Designing a minibinder for a Pantoea ananas tail fiber assembly protein

The target is a tail fiber assembly protein from Pantoea ananas, or possibly one domain of it. Its site spans helices, strands and loops, and presents hydrophobic, polar and charged side chains to an 88-residue minibinder.

Target sequence: MNEGIYYSASENTFFFESLRESYIAGNYWPDDLKPVDYASYQKFALEKPAEGKIRAADKNGLPQWADMPLPTSEQYRQMADNEKAQLMVAAQQAISVGQTKLLMGRTLTDDERARLNAWMDYIDALTATDTGTAPDISWPEKPAS

Starting binder sequence: MIEINDEYLFLLQFRDGRELIFEADEDLDELEEEIEESFKKFYPDGDPLDFIKLFVFFEDDDTSEPVIKVVHFKNFDEIRDFIIEELV

Predicted starting complex, target first:
Amino acid sequence: MNEGIYYSASENTFFFESLRESYIAGNYWPDDLKPVDYASYQKFALEKPAEGKIRAADKNGLPQWADMPLPTSEQYRQMADNEKAQLMVAAQQAISVGQTKLLMGRTLTDDERARLNAWMDYIDALTATDTGTAPDISWPEKPAS
Amino acid sequence: MIEINDEYLFLLQFRDGRELIFEADEDLDELEEEIEESFKKFYPDGDPLDFIKLFVFFEDDDTSEPVIKVVHFKNFDEIRDFIIEELV
Repeated sequence: MNEGIYYSASENTFFFESLRESYIAGNYWPDDLKPVDYASYQKFALEKPAEGKIRAADKNGLPQWADMPLPTSEQYRQMADNEKAQLMVAAQQAISVGQTKLLMGRTLTDDERARLNAWMDYIDALTATDTGTAPDISWPEKPAS
Repeated sequence: MIEINDEYLFLLQFRDGRELIFEADEDLDELEEEIEESFKKFYPDGDPLDFIKLFVFFEDDDTSEPVIKVVHFKNFDEIRDFIIEELV
């Protein structure tokens, strides 16, 4: 039975008869569509893939599970850059109260000064961390809260 | 089966091929929350390696013709910005 669900090997995604006129109007209706049943759509589009798997077309133009490619060196570097930026924001927030006290002319306690110094050392280490070695990065240890 | 029953139909495709379908009317705040909850459920670590593709189907009131927009996103924040800037 045709359930109005199709798979395109060239697009590696599913198309629906109920939306056919919309797809055609937008010039997105492929010429390699093959009908699939809802069970196939559920398996390959709606259910969570096993870790490390991605949908791909098989030799017959139907969906299958294939191994996900590993990230490229550039993708790893981008991930590391994002993490470094997030860690830096958190560190700047951690020093903000101490910075404000100093600007107001308050004297920090010995404990407050030690915590502020620890966060400043962390920021220095974080700034010096080279993300170009991703994914092999040694992140500095955050100060104790 | 898959039909446009509200003003918007969002087909969200994750990099691993998982697809989610959302329907929305004029109140896109509820849509934003549903998408964010789904993203947190499926990608709780917020890993930017999972690129997100959105197929948006809606009708243009002026022409009554379907409009399709395909947008690639790196994360949920970009989806939120798209909703605010392009649909609101």

All structures and binding outcomes here are computational estimates, and none has been measured. Each design is made from the current lead, initially the starting binder, and compared with it. Changes are always to binder residues.

Q: Binder I68, on strand 4, rests against target S22, Y23 and Y28. What does I68->L do?

A: The change is predicted to be beneficial, and this design becomes the current lead. L68 keeps those contacts and reaches target G26, so leucine's branching may fit this patch better. Elsewhere, binder P66 gains contact with target E21, and binder E19 trades a salt bridge with target R55 for a hydrogen bond to target Y41.

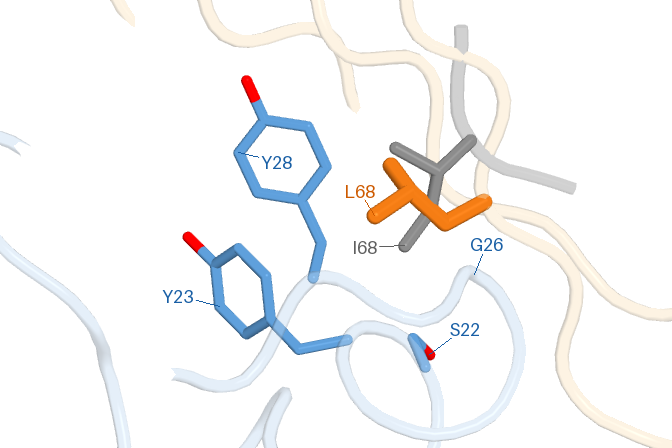
I68->L beside target S22, Y23, G26 and Y28, with the old side chain gray, the new one orange and target residues blue. In every panel, a dashed line is a polar contact in that particular model; the description keeps to bonds found in a majority of the models.

Q: Binder F57, on strand 3, lies against target L19, S22 and Y23. How does F57->L fare?

A: It is predicted to be strongly deleterious, so F57 stays. The binder cannot be placed reliably on the target, leaving no new contacts to read. The smaller leucine probably cannot cover the surface that the ring does.

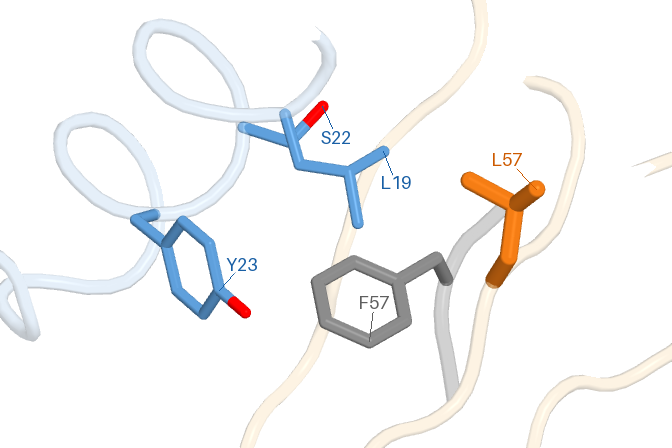
F57->L with target L19, S22 and Y23.

Q: Binder loop residue E3 grazes target S18 and L19. Binder E19, on strand 2, hydrogen-bonds to target T13 and Y41, and meets target A45 through packing and a backbone hydrogen bond. What follows from E3->N with E19->K?

A: The pair is predicted to be strongly deleterious and is dropped. No dependable bound arrangement emerges. Lysine's side chain cannot accept hydrogen bonds and may repel target R55, which makes it the likelier cause, though the two changes are not separated.

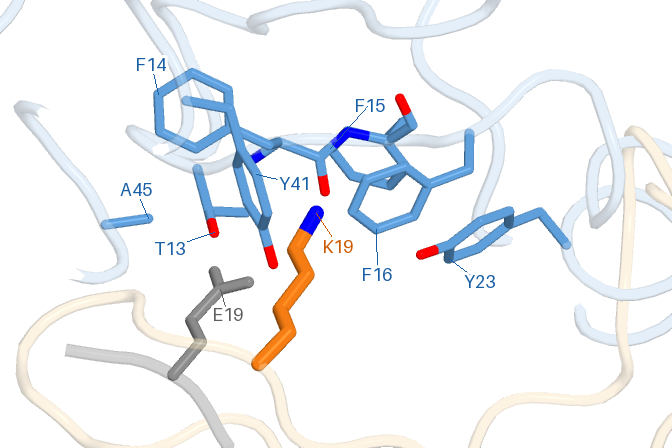
E19->K laid onto the earlier design's pose, near target T13, Y41 and A45.

Q: Binder Q13, on strand 1, hydrogen-bonds to target T13, while binder E19 engages target T13, Y41 and A45. What happens with Q13->E and E19->Q?

A: Together they are predicted to be beneficial, and both enter the current lead. E13 keeps the bond to target T13 and adds a salt bridge with target R55. Q19 preserves the glutamate's contacts, and binder L11 now meets target F16. The negative charge seems better placed at position 13, although neither change can take the credit alone.

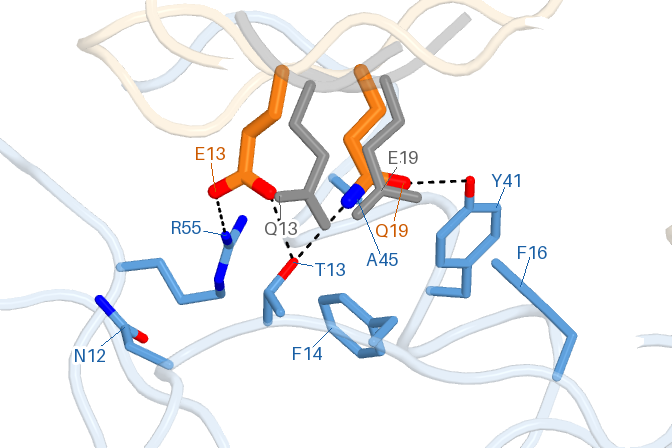
Q13->E and E19->Q among target T13, Y41, A45 and R55.

Q: In this new lead, binder F57 still touches target L19, S22 and Y23. What does F57->L do here?

A: The change is predicted to be deleterious and is not kept. L57 reaches target L19 and S22 but loses Y23, while binder L68 picks up target G26. This suggests that the ring matters for spanning the patch as far as the target's tyrosine.

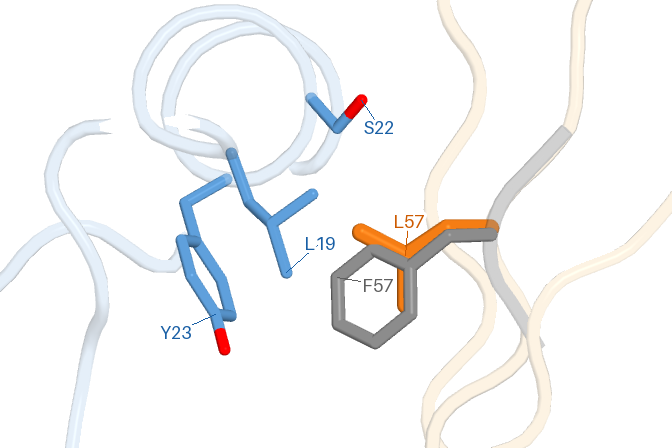
F57->L against target L19, S22 and Y23.

Q: Binder R15, in a loop, makes only glancing contact with target I54, Q75 and M79. What is the effect of R15->E?

A: The charge reversal is predicted to be neutral, and the current lead stands. E15 just brushes target I54, while binder R18 gains contacts with target E47 and the backbone of target L46. Position 15 is probably too peripheral for its charge to matter much.

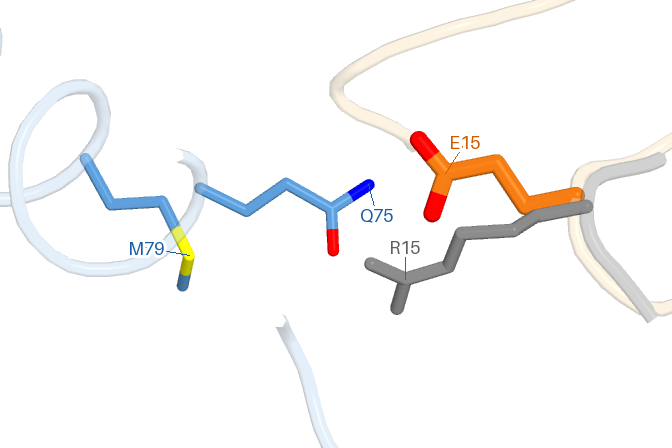
R15->E near target Q75 and M79.

Q: In another binder loop, P48 skims target Q86 and L49 leans on target N82. How do P48->L and L49->F perform?

A: This design is predicted to be neutral and is set aside. L48 has no lasting contact, F49 only grazes target Q86, and binder L9 gains contact with target L19. The larger side chains apparently find no pocket to fill.

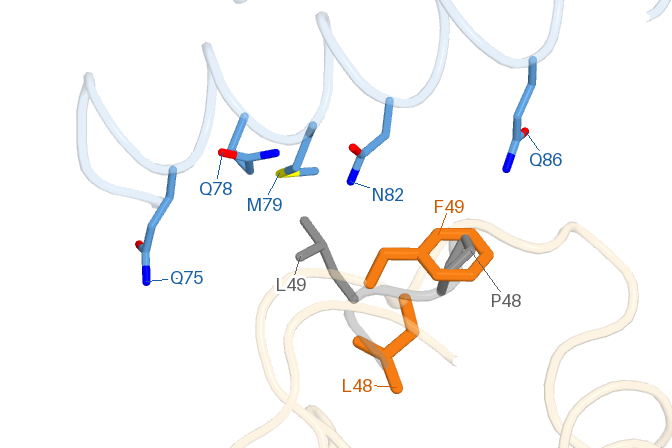
P48->L and L49->F alongside target M79, N82 and Q86.

Q: Binder E3 lightly touches target S18 and L19, and binder E13 bonds with target T13 and R55. What comes of E3->R with E13->R?

A: The combination is predicted to be strongly deleterious and is discarded. R3 makes no stable contact. R13 touches target T13 and hydrogen-bonds to target Y23, but the salt bridge is gone. The binder shifts, forming some new contacts while its Q19 loses target Y41 and its L11 loses target F16. Reversing the charge that faced target R55 is a plausible cause, though R3 may contribute.

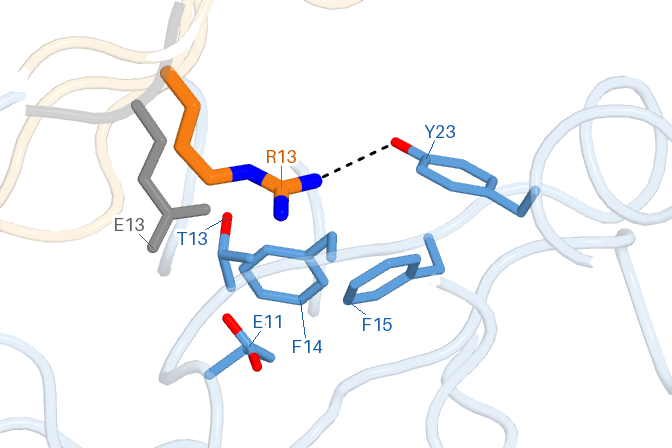
E13->R near target E11, T13 and Y23, with the old binder laid onto the new pose.

Q: Binder F55, on strand 3, sits against target Y28, while binder loop residue N75 has no regular target partner. What about F55->Q with N75->Q?

A: The pair is predicted to be neutral, so neither is carried forward. Q55 hydrogen-bonds to target Y23, Q75 stays unengaged, and binder R18 adds contacts with target E47 and P49. The new polar bond may offset the lost ring packing.

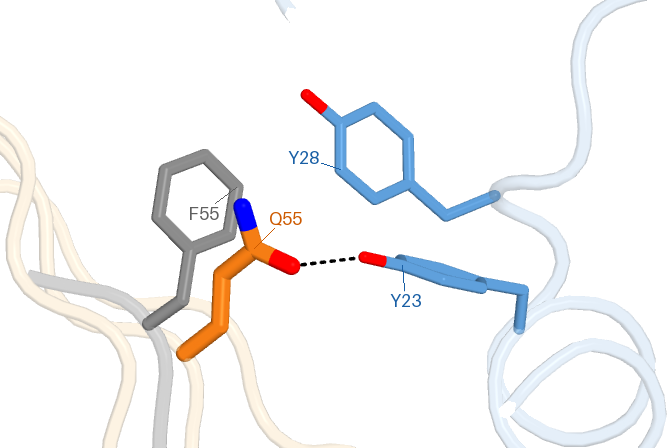
F55->Q with target Y23 and Y28.

Q: Binder loop residue D47 is in faint contact with target N82. What does D47->T bring?

A: It is predicted to be neutral, and D47 remains. T47 has no persistent contact, and binder R18 gains one with target E47. The aspartate probably contributes little to the interface.

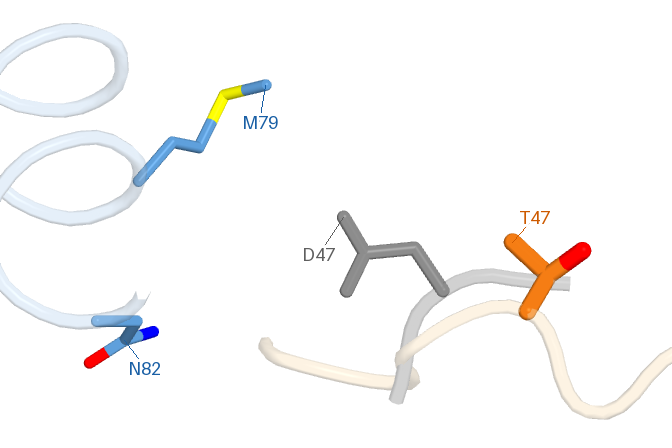
D47->T near target M79 and N82.

Q: Binder loop residue I2 nestles against target F16 and makes a backbone hydrogen bond to target S18. Binder F57 covers target L19, S22 and Y23. How do I2->A and F57->I fare?

A: They are predicted to be strongly deleterious, leaving the current lead in place. A2 loses its hold, I57 keeps only target L19, and binder I4 comes away from that same leucine. Binder F55 gains target Y23. Reduced hydrophobic coverage in two places likely explains the result, but each change's share is unknown.

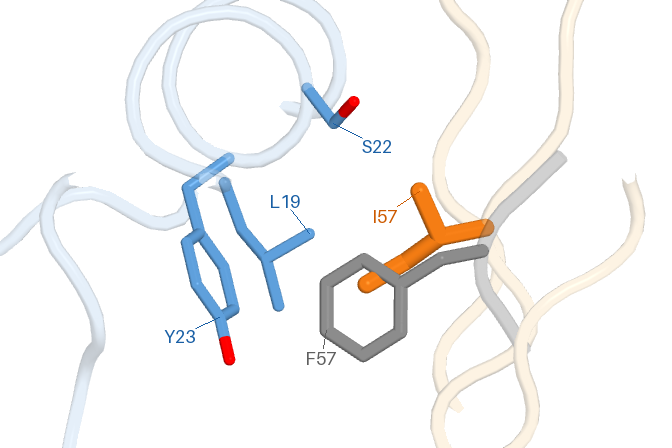
F57->I beside target L19, S22 and Y23.

Q: Binder F55 contacts target Y28, and binder P66, on strand 4, contacts target E21 and S22. What results from F55->L with P66->V?

A: The design is predicted to be deleterious and is not adopted. L55 still meets target Y28. V66 touches target S22 and adds a backbone hydrogen bond to it, but loses target E21. The cost could lie in that contact, in losing proline's rigidity, or in the smaller side chain at position 55.

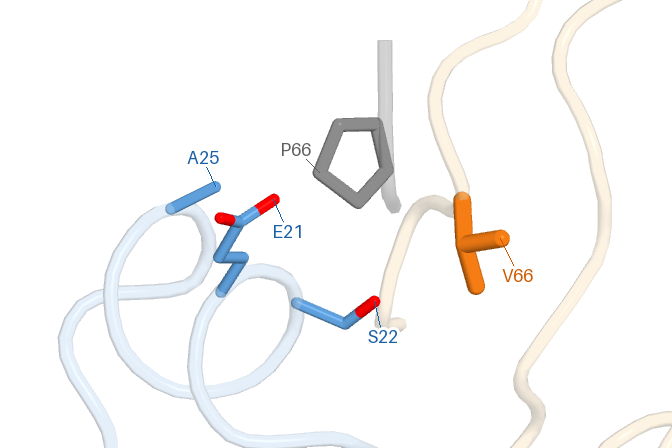
P66->V with target E21, S22 and A25.

Q: Binder I2 engages target F16 and S18, and binder loop residue D16 rests on target P49. What do I2->Q and D16->N do?

A: These changes are predicted to be deleterious, and both are dropped. Q2 has no stable contact, and N16 only brushes target P49, I54, R55 and M68. Binder I4 again loses target L19, although binder L9 gains it. Isoleucine at position 2 may anchor the start of the chain, but removing the charge at position 16 could also matter.

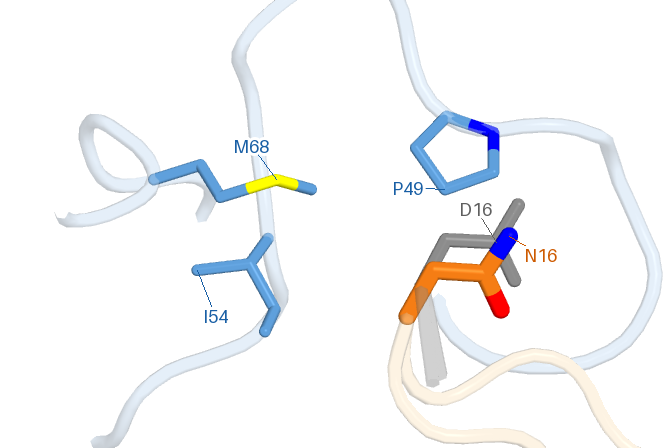
D16->N near target P49, I54 and M68.

Q: Binder V70, on strand 4, lies against target Y28, and binder loop residue K74 skims target Q78 and N82. How does V70->E with K74->L turn out?

A: The pair is predicted to be deleterious, so the current lead is unchanged. E70 still touches target Y28 and adds a hydrogen bond to it, while L74 has no lasting contact. The contacts alone do not explain this result. One possibility is that partly burying a charge costs more than the bond returns.

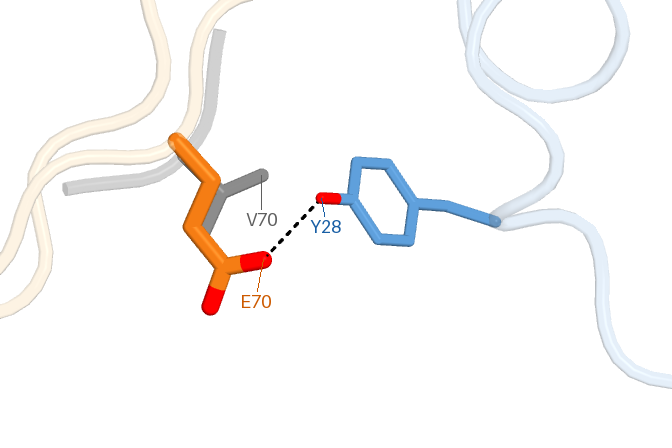
V70->E beside target Y28.

Q: Binder E13 pairs with target T13 and R55, and binder F55 meets target Y28. What is the effect of E13->R with F55->Y?

A: This design is predicted to be strongly deleterious and is set aside. Y55 retains the contact with target Y28. R13 touches target T13 without the hydrogen bond and puts a positive charge close to target R55. Both designs containing R13 fare poorly, which points to the charge reversal, although neither tests it alone.

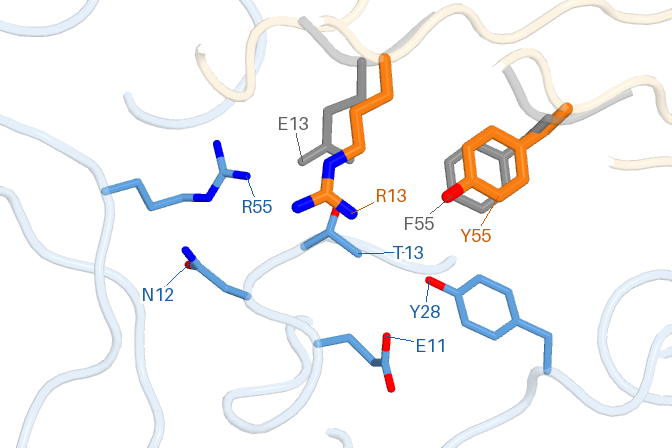
E13->R and F55->Y with target T13, Y28 and R55.

Q: Binder R18, on strand 2, lies against target L46 and K48, near the lysine's positive charge. Binder F73, on strand 4, has no consistent target contact. What happens with R18->Y and F73->V?

A: The pair is predicted to be beneficial, and both join the current lead. Y18 lies along target L46, E47, K48 and P49, while V73 stays unengaged. Binder D16 gains a salt bridge with target K48 and contact with target I54. Binder I2 reaches target Y41, and binder L11 loses target F16. Tyrosine probably relieves repulsion and gives the target loop a broad surface to rest on, though an indirect effect of V73 cannot be excluded.

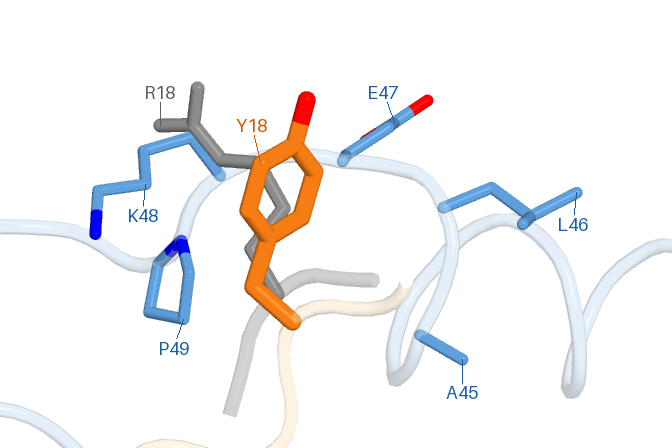
R18->Y along target A45, L46, E47, K48 and P49.

This last design is the best overall. It carries Q13->E, R18->Y, E19->Q, I68->L and F73->V, which together are predicted to be strongly beneficial relative to the start, and its interface is modelled with confidence.

Final binder sequence: MIEINDEYLFLLEFRDGYQLIFEADEDLDELEEEIEESFKKFYPDGDPLDFIKLFVFFEDDDTSEPVLKVVHVKNFDEIRDFIIEELV

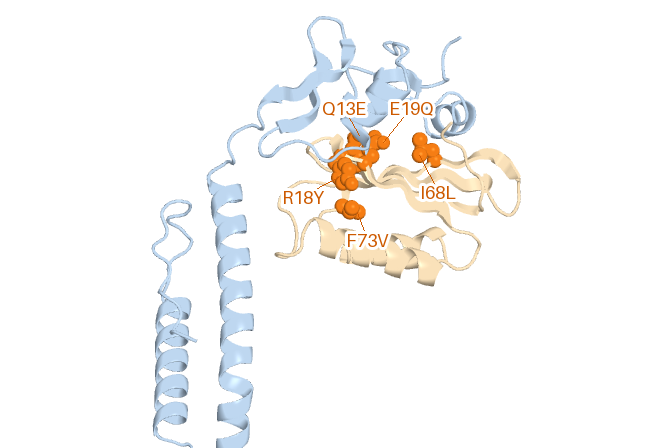
The whole final complex, with the target pale blue, the binder pale orange and side chains that differ from the start as orange spheres.

Against this target, the predictions favor hydrophobic coverage of target L19, S22, Y23 and Y28. That means an aromatic ring at binder position 57 and leucine at 68, flanked by binder P66 and V70. Binder position 55 appears to accept either phenylalanine or glutamine. Nearby, the isoleucines at binder positions 2 and 4 cover target F16 and L19.

In the polar part of the site, the predictions favor acidic side chains at binder positions 13 and 16, facing target R55 and K48 respectively. They also favor an uncharged aromatic at 18 and a hydrogen-bonding residue such as glutamine at 19, facing target T13 and Y41. Backbone hydrogen bonds to target A45 and R55 support this region. These preferences come from paired changes, so they are less certain than those at 57 and 68.

The predictions argue against positive charge at binder positions 13 and 19, a smaller aliphatic side chain at 57, a small or polar one at 2, and possibly a charge at 70. The changes tried at peripheral binder positions 15, 47, 48, 49 and 75 make little predicted difference.